Client: The target is a phasin family protein from Oscillatoriales, possibly just one domain of it: MSSLEQAKESVALINNWNLSPKVVKTEGAGKAYQAVAQSMSLAIQDATEHLRNVSAVAQAAIAVSTELMIANKQVYPYSQFIDEAQQTVDKAEQTFKRVGMDAGDILNNFPSGE

The starting design is a 77-residue minibinder: MSKKSSSDSFAELEERFLEALIEFYESSREHLENLAELLEKNTSDDSPRAQRLIAALKKAAKINSKEADFLESIKEQ

The two are predicted to dock like this:
Amino acid sequence: MSSLEQAKESVALINNWNLSPKVVKTEGAGKAYQAVAQSMSLAIQDATEHLRNVSAVAQAAIAVSTELMIANKQVYPYSQFIDEAQQTVDKAEQTFKRVGMDAGDILNNFPSGE
Amino acid sequence: MSKKSSSDSFAELEERFLEALIEFYESSREHLENLAELLEKNTSDDSPRAQRLIAALKKAAKINSKEADFLESIKEQ
Repeated sequence: MSSLEQAKESVALINNWNLSPKVVKTEGAGKAYQAVAQSMSLAIQDATEHLRNVSAVAQAAIAVSTELMIANKQVYPYSQFIDEAQQTVDKAEQTFKRVGMDAGDILNNFPSGE
Repeated sequence: MSKKSSSDSFAELEERFLEALIEFYESSREHLENLAELLEKNTSDDSPRAQRLIAALKKAAKINSKEADFLESIKEQ
């Protein structure tokens, strides 16, 4: 995804800037906000990619578990595998939502001027 | 409009964000490992498709573990 690649490049530039002692000493609150926002954006991009991967392997586990249930003509324990895979996706989505909410809290408290 | 205490310092908010990320990766690792273990204990070693899936789940869990470990090391520095 090109927008994700652009965000990674932008944060690499900002991180390089922020590590410079000269830039750190001369930057104000506006530059600190931008560096934090960019770093969070990249962390969220990485977590999004991992969420997609978690979802993909969990869906594969559901498919395999369904195949095993049919082949063995047994609901248990294969229904437990399906439940665990669904829970895996649900928990990943739930914790990812919390990441996004905390990122929003930081941005809203950083630029609000209070 | 309520005034936040010194606990809304950006260091505390950044720590909350980092902890949420760590929880995301650790929860994902835990569930992926549990799923891999359940499949491993309940499938035959002779099922190539099941074995490939188990390996993929373990690999995904390892990747999530590495991300969580990295974030933990940053948090403690």

Where does it sit?

Consultant: Its two helices lie along a mostly helical surface of the target. The binder's first helix runs from target F110 past V99 and A47 to F81, while its second meets the stretch from target V57 to E67. Every structure and binding outcome here comes from computation, with no experimental measurement behind it.

Client: The first trial is L53→V, in the binder's second helix. What happens?

Consultant: The leucine rests against target A60, A61 and V64. With the replacement, computed binding goes up sharply, making this the running best. Valine keeps the same partners, so the contacts alone don't explain the gain. Perhaps a shorter side chain lets the helices sit closer.

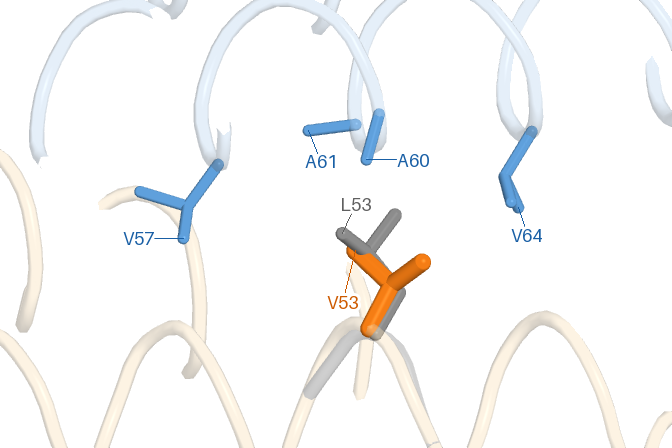
L53→V near target A60, A61 and V64, with the old side chain gray, the new one orange and target residues blue. Only one of the repeated predictions is pictured each time, with dashes for its possible hydrogen bonds; the text counts only contacts that most of the models share.

Client: What about H31→N, in the first helix?

Consultant: The histidine touches target T88 and K91. Computed binding holds steady, so the running best stands. Asparagine keeps T88 but loses K91, suggesting that the latter contact contributes little.

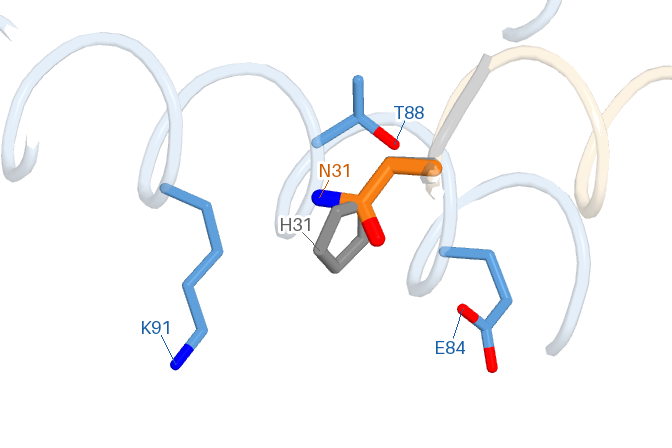
H31→N beside target T88 and K91.

Client: And Y25→M?

Consultant: The tyrosine lies against target A47 and H50 and hydrogen-bonds to the A47 backbone. Computed binding goes down steeply, and the variant cannot be placed reliably. Methionine has neither the ring nor the hydroxyl, and either loss could be responsible.

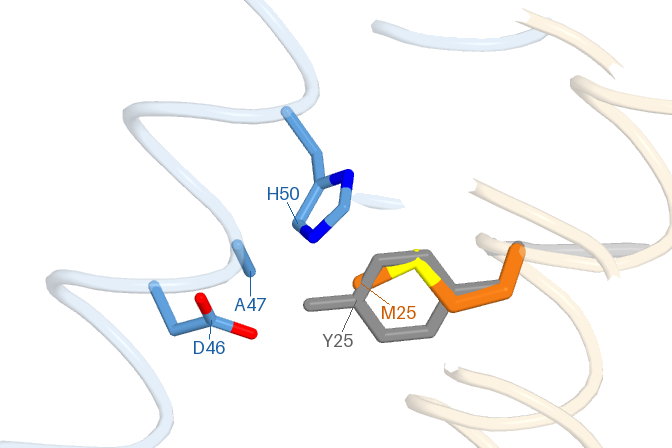
Y25→M with target D46, A47 and H50.

Client: How does S2→P + K4→S + N42→I fare?

Consultant: Binder S2 and K4 sit in a loop without lasting target contact, while N42 touches target F81. Computed binding goes up, and all three replacements join the running best. The loop stays uninvolved, but isoleucine reaches target P77 and Y78 as well as F81. A hydrophobic side chain plausibly suits those rings, though this trial cannot separate its effect from the others.

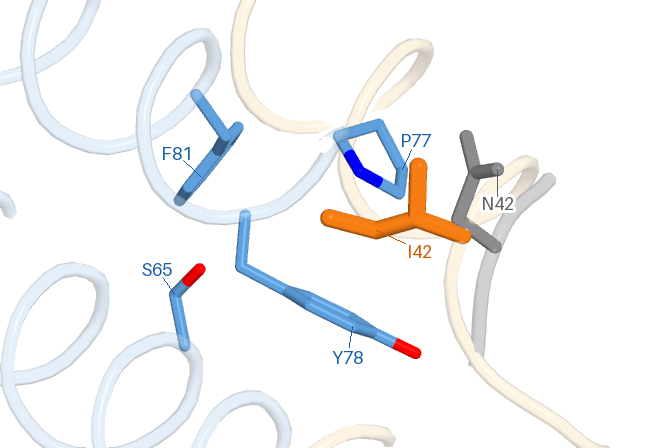
N42→I among target P77, Y78 and F81.

Client: What does H31→W + L39→P + R49→Y do?

Consultant: Binder H31 touches target T88 and K91, L39 touches target F81, and R49 lies against target V64 and forms a salt bridge with target E67. The combination sends computed binding far down, leaving no dependable placement. Proline can disrupt a helix, tryptophan adds bulk and tyrosine cannot form the salt bridge, so any of them could contribute.

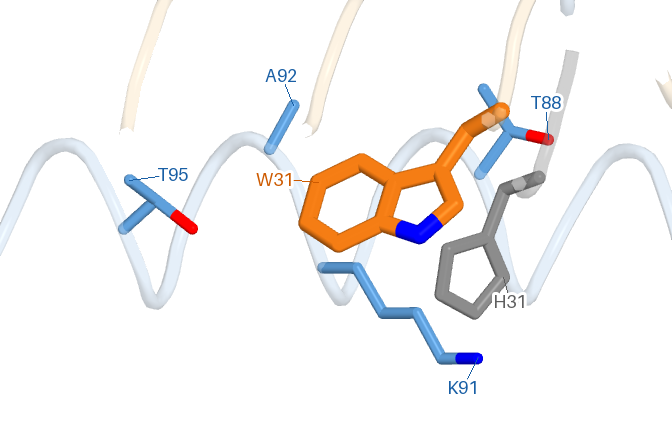
H31→W near target T88, K91 and T95.

Client: What about A20→L?

Consultant: This first-helix alanine sits against target V99. Computed binding goes down a long way. Leucine meets target D102 instead, and binder F10, L13 and R16 each lose a contact. The larger side chain probably wedges this part of the helix away from the target.

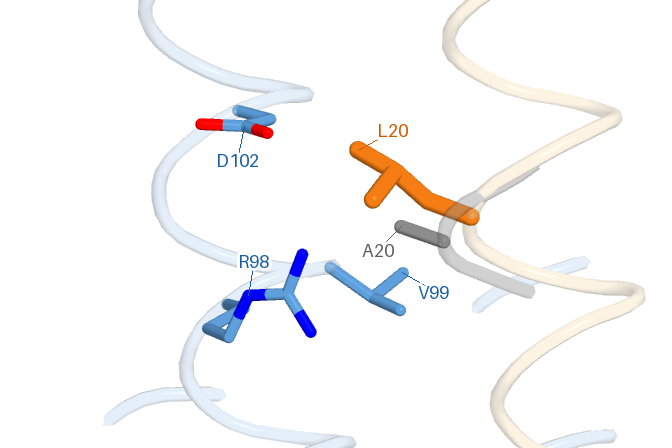
A20→L beside target R98, V99 and D102.

Client: And V53→Y?

Consultant: The valine nestles against target A60, A61 and V64. There is a large drop in computed binding, with no trustworthy arrangement of the complex. Since valine also outperforms leucine, space here seems too limited for an aromatic ring.

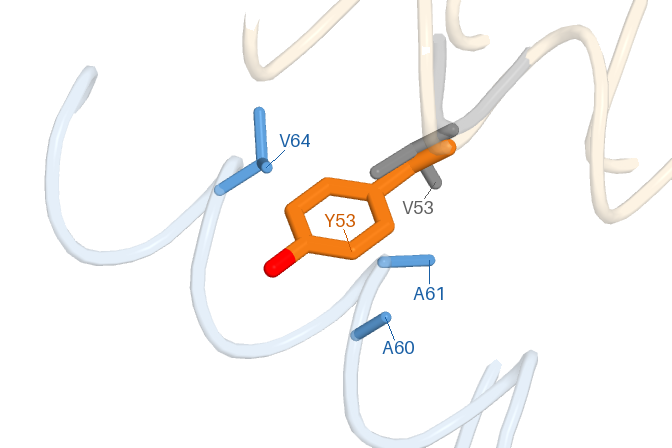
V53→Y overlaid on the earlier pose, with target A60, A61 and V64.

Client: What happens with A20→S?

Consultant: Again the starting point is alanine against target V99. Computed binding goes up, and serine is carried into the running best. It keeps V99, touches target R98 and hydrogen-bonds to target D102, although binder R16 loses its salt bridge to that aspartate. Serine appears small enough to fit while giving the acid a polar partner.

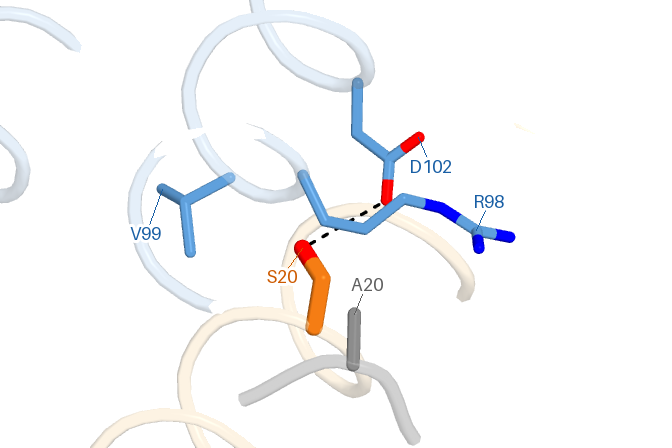
A20→S with target R98, V99 and D102.

Client: How about F10→L?

Consultant: The phenylalanine meets target I106, F110 and P111 at one end of the site. Computed binding is essentially unchanged, and the running best stays. Leucine retains only F110, so the full reach of the ring seems dispensable.

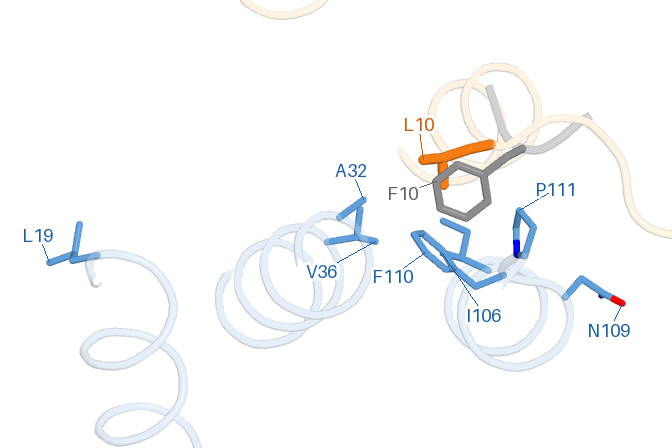
F10→L near target I106, F110 and P111.

Client: What comes of R16→D + H31→N + A60→S?

Consultant: Binder R16 grazes target D102, H31 touches target T88 and K91, and binder A60 brushes target N53. Together, the replacements take computed binding down heavily. The binder shifts: its N31 hydrogen-bonds to target H50, its F17 and S20 lose target V99, and its F24 loses target L51. Disturbed hydrophobic packing may be the cost, but no single replacement can be blamed, and H31→N was neutral earlier.

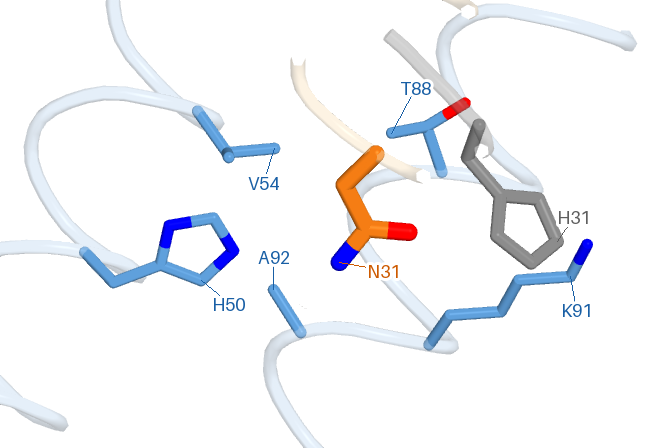
H31→N with target H50, T88 and K91.

Client: And E67→I, in the binder's second helix?

Consultant: That glutamate lies against target H50. Computed binding goes down. Isoleucine keeps H50 and adds target L4 and A7, and neighboring binder residues also reach the target's N-terminal stretch. However, binder Y25 loses its hydrogen bond to target A47. The new contacts apparently don't make up for removing the glutamate.

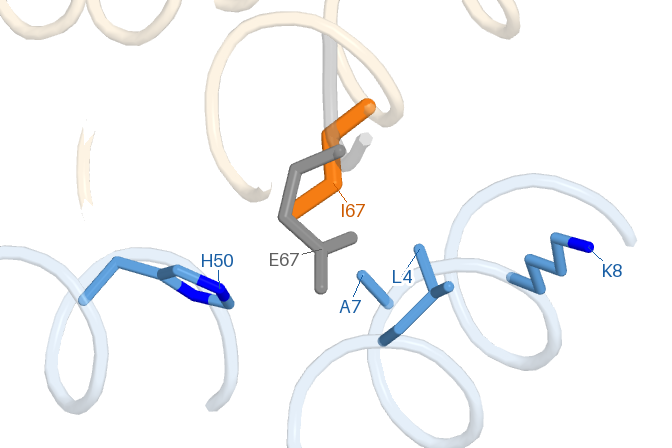
E67→I near target L4, A7 and H50.

Client: What about F10→M + F17→M + L21→F?

Consultant: Binder F10 meets target I106, F110 and P111. F17 sits among target M40, I44, V99, D102, A103 and I106, and L21 touches V99. Computed binding goes down here. Methionine at 17 loses target I44 and V99, phenylalanine at 21 adds target A43, and binder Y25 again loses its hydrogen bond. Poorer filling of the hollow around position 17 is one possible cause among several.

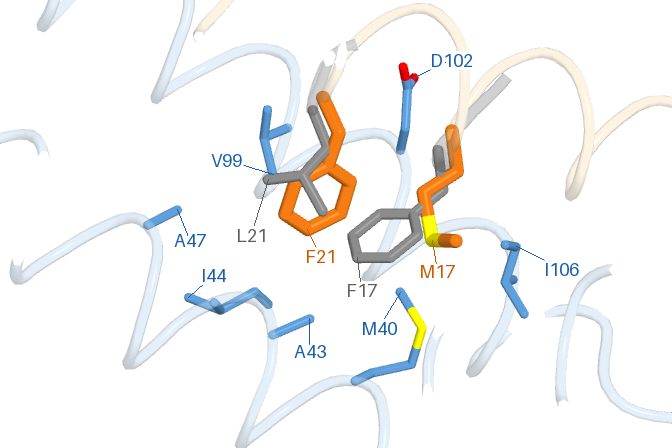
F17→M + L21→F among target M40, A43, I44 and V99.

Client: How does F10→V + F24→Y + H31→M turn out?

Consultant: Binder F10 and H31 have the partners already described, while F24 is surrounded by target A47, H50, L51, A92, T95 and F96. Computed binding goes down markedly. Valine keeps only target F110, and methionine keeps target T88 and K91. Tyrosine hydrogen-bonds to the backbone of target A47 and L51 but loses H50 and A92. Its hydroxyl may fit poorly in this largely nonpolar pocket, though it is not tested alone.

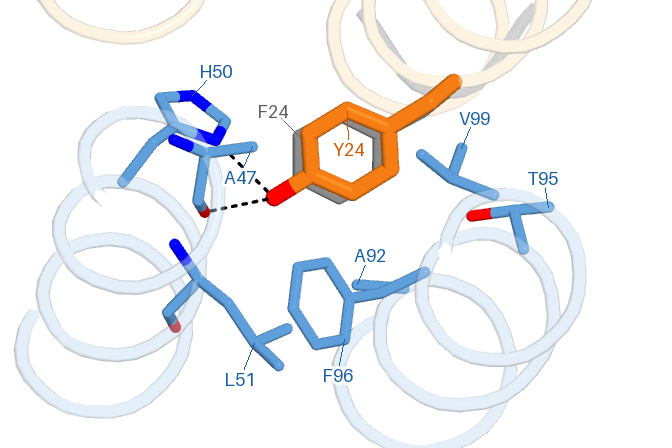
F24→Y among target A47, H50, L51, A92 and F96.

Client: And L35→A?

Consultant: This first-helix leucine spans target F81, E84, A85 and T88. Computed binding plunges, and the prediction settles on no reliable position for the binder. Alanine is probably too short to cover that patch, which points to the leucine as an anchor.

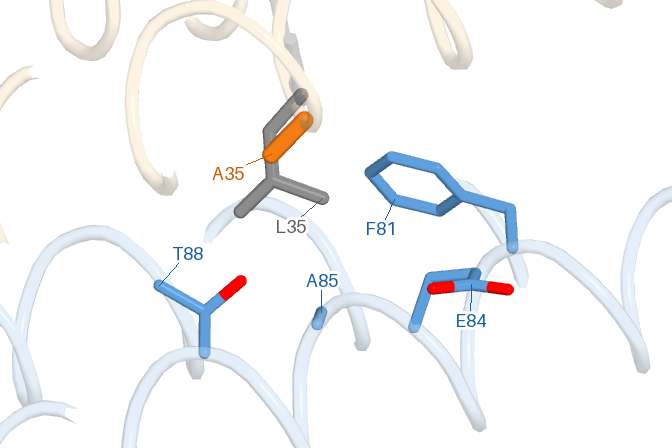
L35→A beside target F81, E84, A85 and T88.

Client: What does R16→D do on its own?

Consultant: The arginine only skims target D102. Computed binding stays level, so the replacement is not kept. Aspartate makes similarly faint contact, probably too little for the charge reversal to matter.

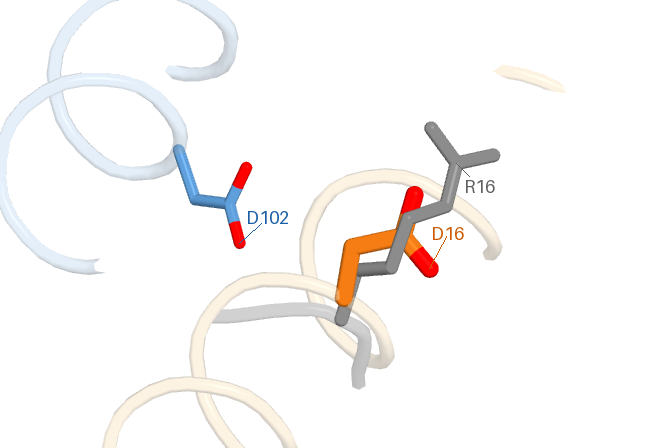
R16→D near target D102.

Client: How about F10→L + E37→D + A60→S?

Consultant: Binder F10 meets target I106, F110 and P111, E37 has no consistent partner, and binder A60 brushes target N53. Computed binding hardly moves, leaving the running best in place. Leucine touches target W17 and F110, aspartate stays uninvolved, and serine hydrogen-bonds to N53. Each part of R16→D + H31→N + A60→S has now been tolerated elsewhere, so that loss may arise from the combination.

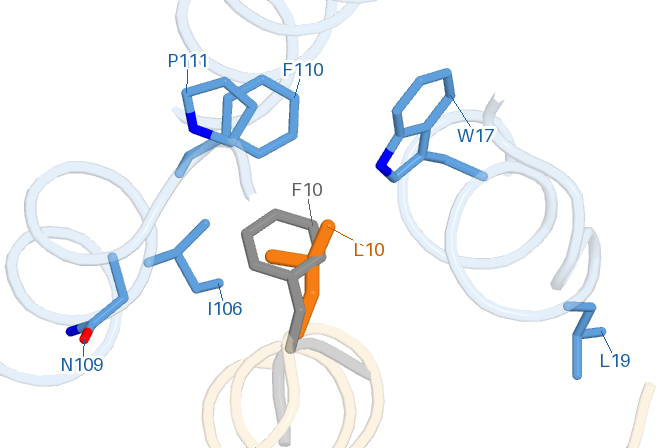
F10→L with target W17, I106 and F110.

Client: And E67→K?

Consultant: The binder's glutamate, as before, touches target H50. With lysine, computed binding goes down, even though it keeps H50 and forms a salt bridge with target D46. Both replacements here add contacts yet fare worse. An acid may suit the histidine's surroundings, but the contacts don't establish why.

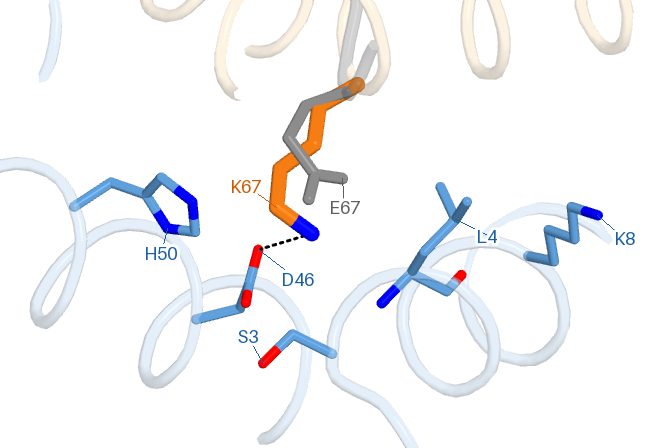
E67→K beside target D46 and H50.

Client: What about F10→Y + L18→E + F70→A?

Consultant: Binder F10 lies against target I106, F110 and P111, while L18 and F70 have no stable target contact. No real change in computed binding follows, and none is kept. Tyrosine preserves the ring's contacts, and binder R16 regains its salt bridge with target D102. The other two positions remain outside the interface, which likely explains their tolerance.

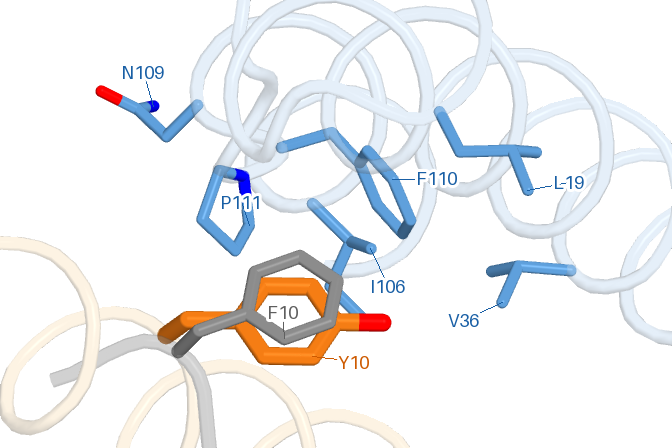
F10→Y near target I106, F110 and P111.

Client: Which design comes out best overall?

Consultant: The one carrying S2→P + K4→S + A20→S + N42→I + L53→V. Its computed binding is far above the starting design's, and its interface is predicted with confidence.

Its sequence is: MPKSSSSDSFAELEERFLESLIEFYESSREHLENLAELLEKITSDDSPRAQRVIAALKKAAKINSKEADFLESIKEQ

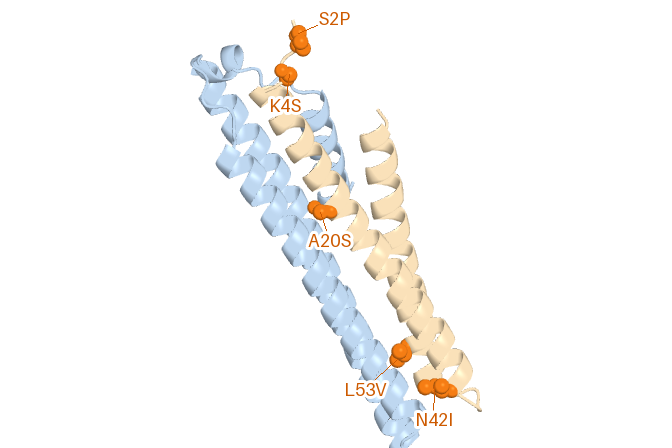
The final complex, with the target pale blue, the binder pale orange and the side chains that differ from the start as orange spheres.

Client: So what does this target want from a binder?

Consultant: The predictions favor a hydrophobic helical face with closely matched side-chain sizes. The clearest anchors are binder Y25, offering a ring and a hydrogen bond at target A47, and binder L35, covering the patch from target F81 to T88. Binder F17 and F24 fill largely nonpolar pockets, and I42 meets target P77, Y78 and F81, although evidence for these comes only from combined replacements.

Tight spots favor small residues: serine at binder position 20, beside target D102, and valine at 53, against target A60, A61 and V64. Glutamate is preferred at binder position 67, while 10, 16 and 31 tolerate some variation.

The predictions argue against bulk at 20 or 53, against trimming L35 and against giving up Y25. Extra contacts are no guarantee either, since even a new salt bridge can accompany lower computed binding.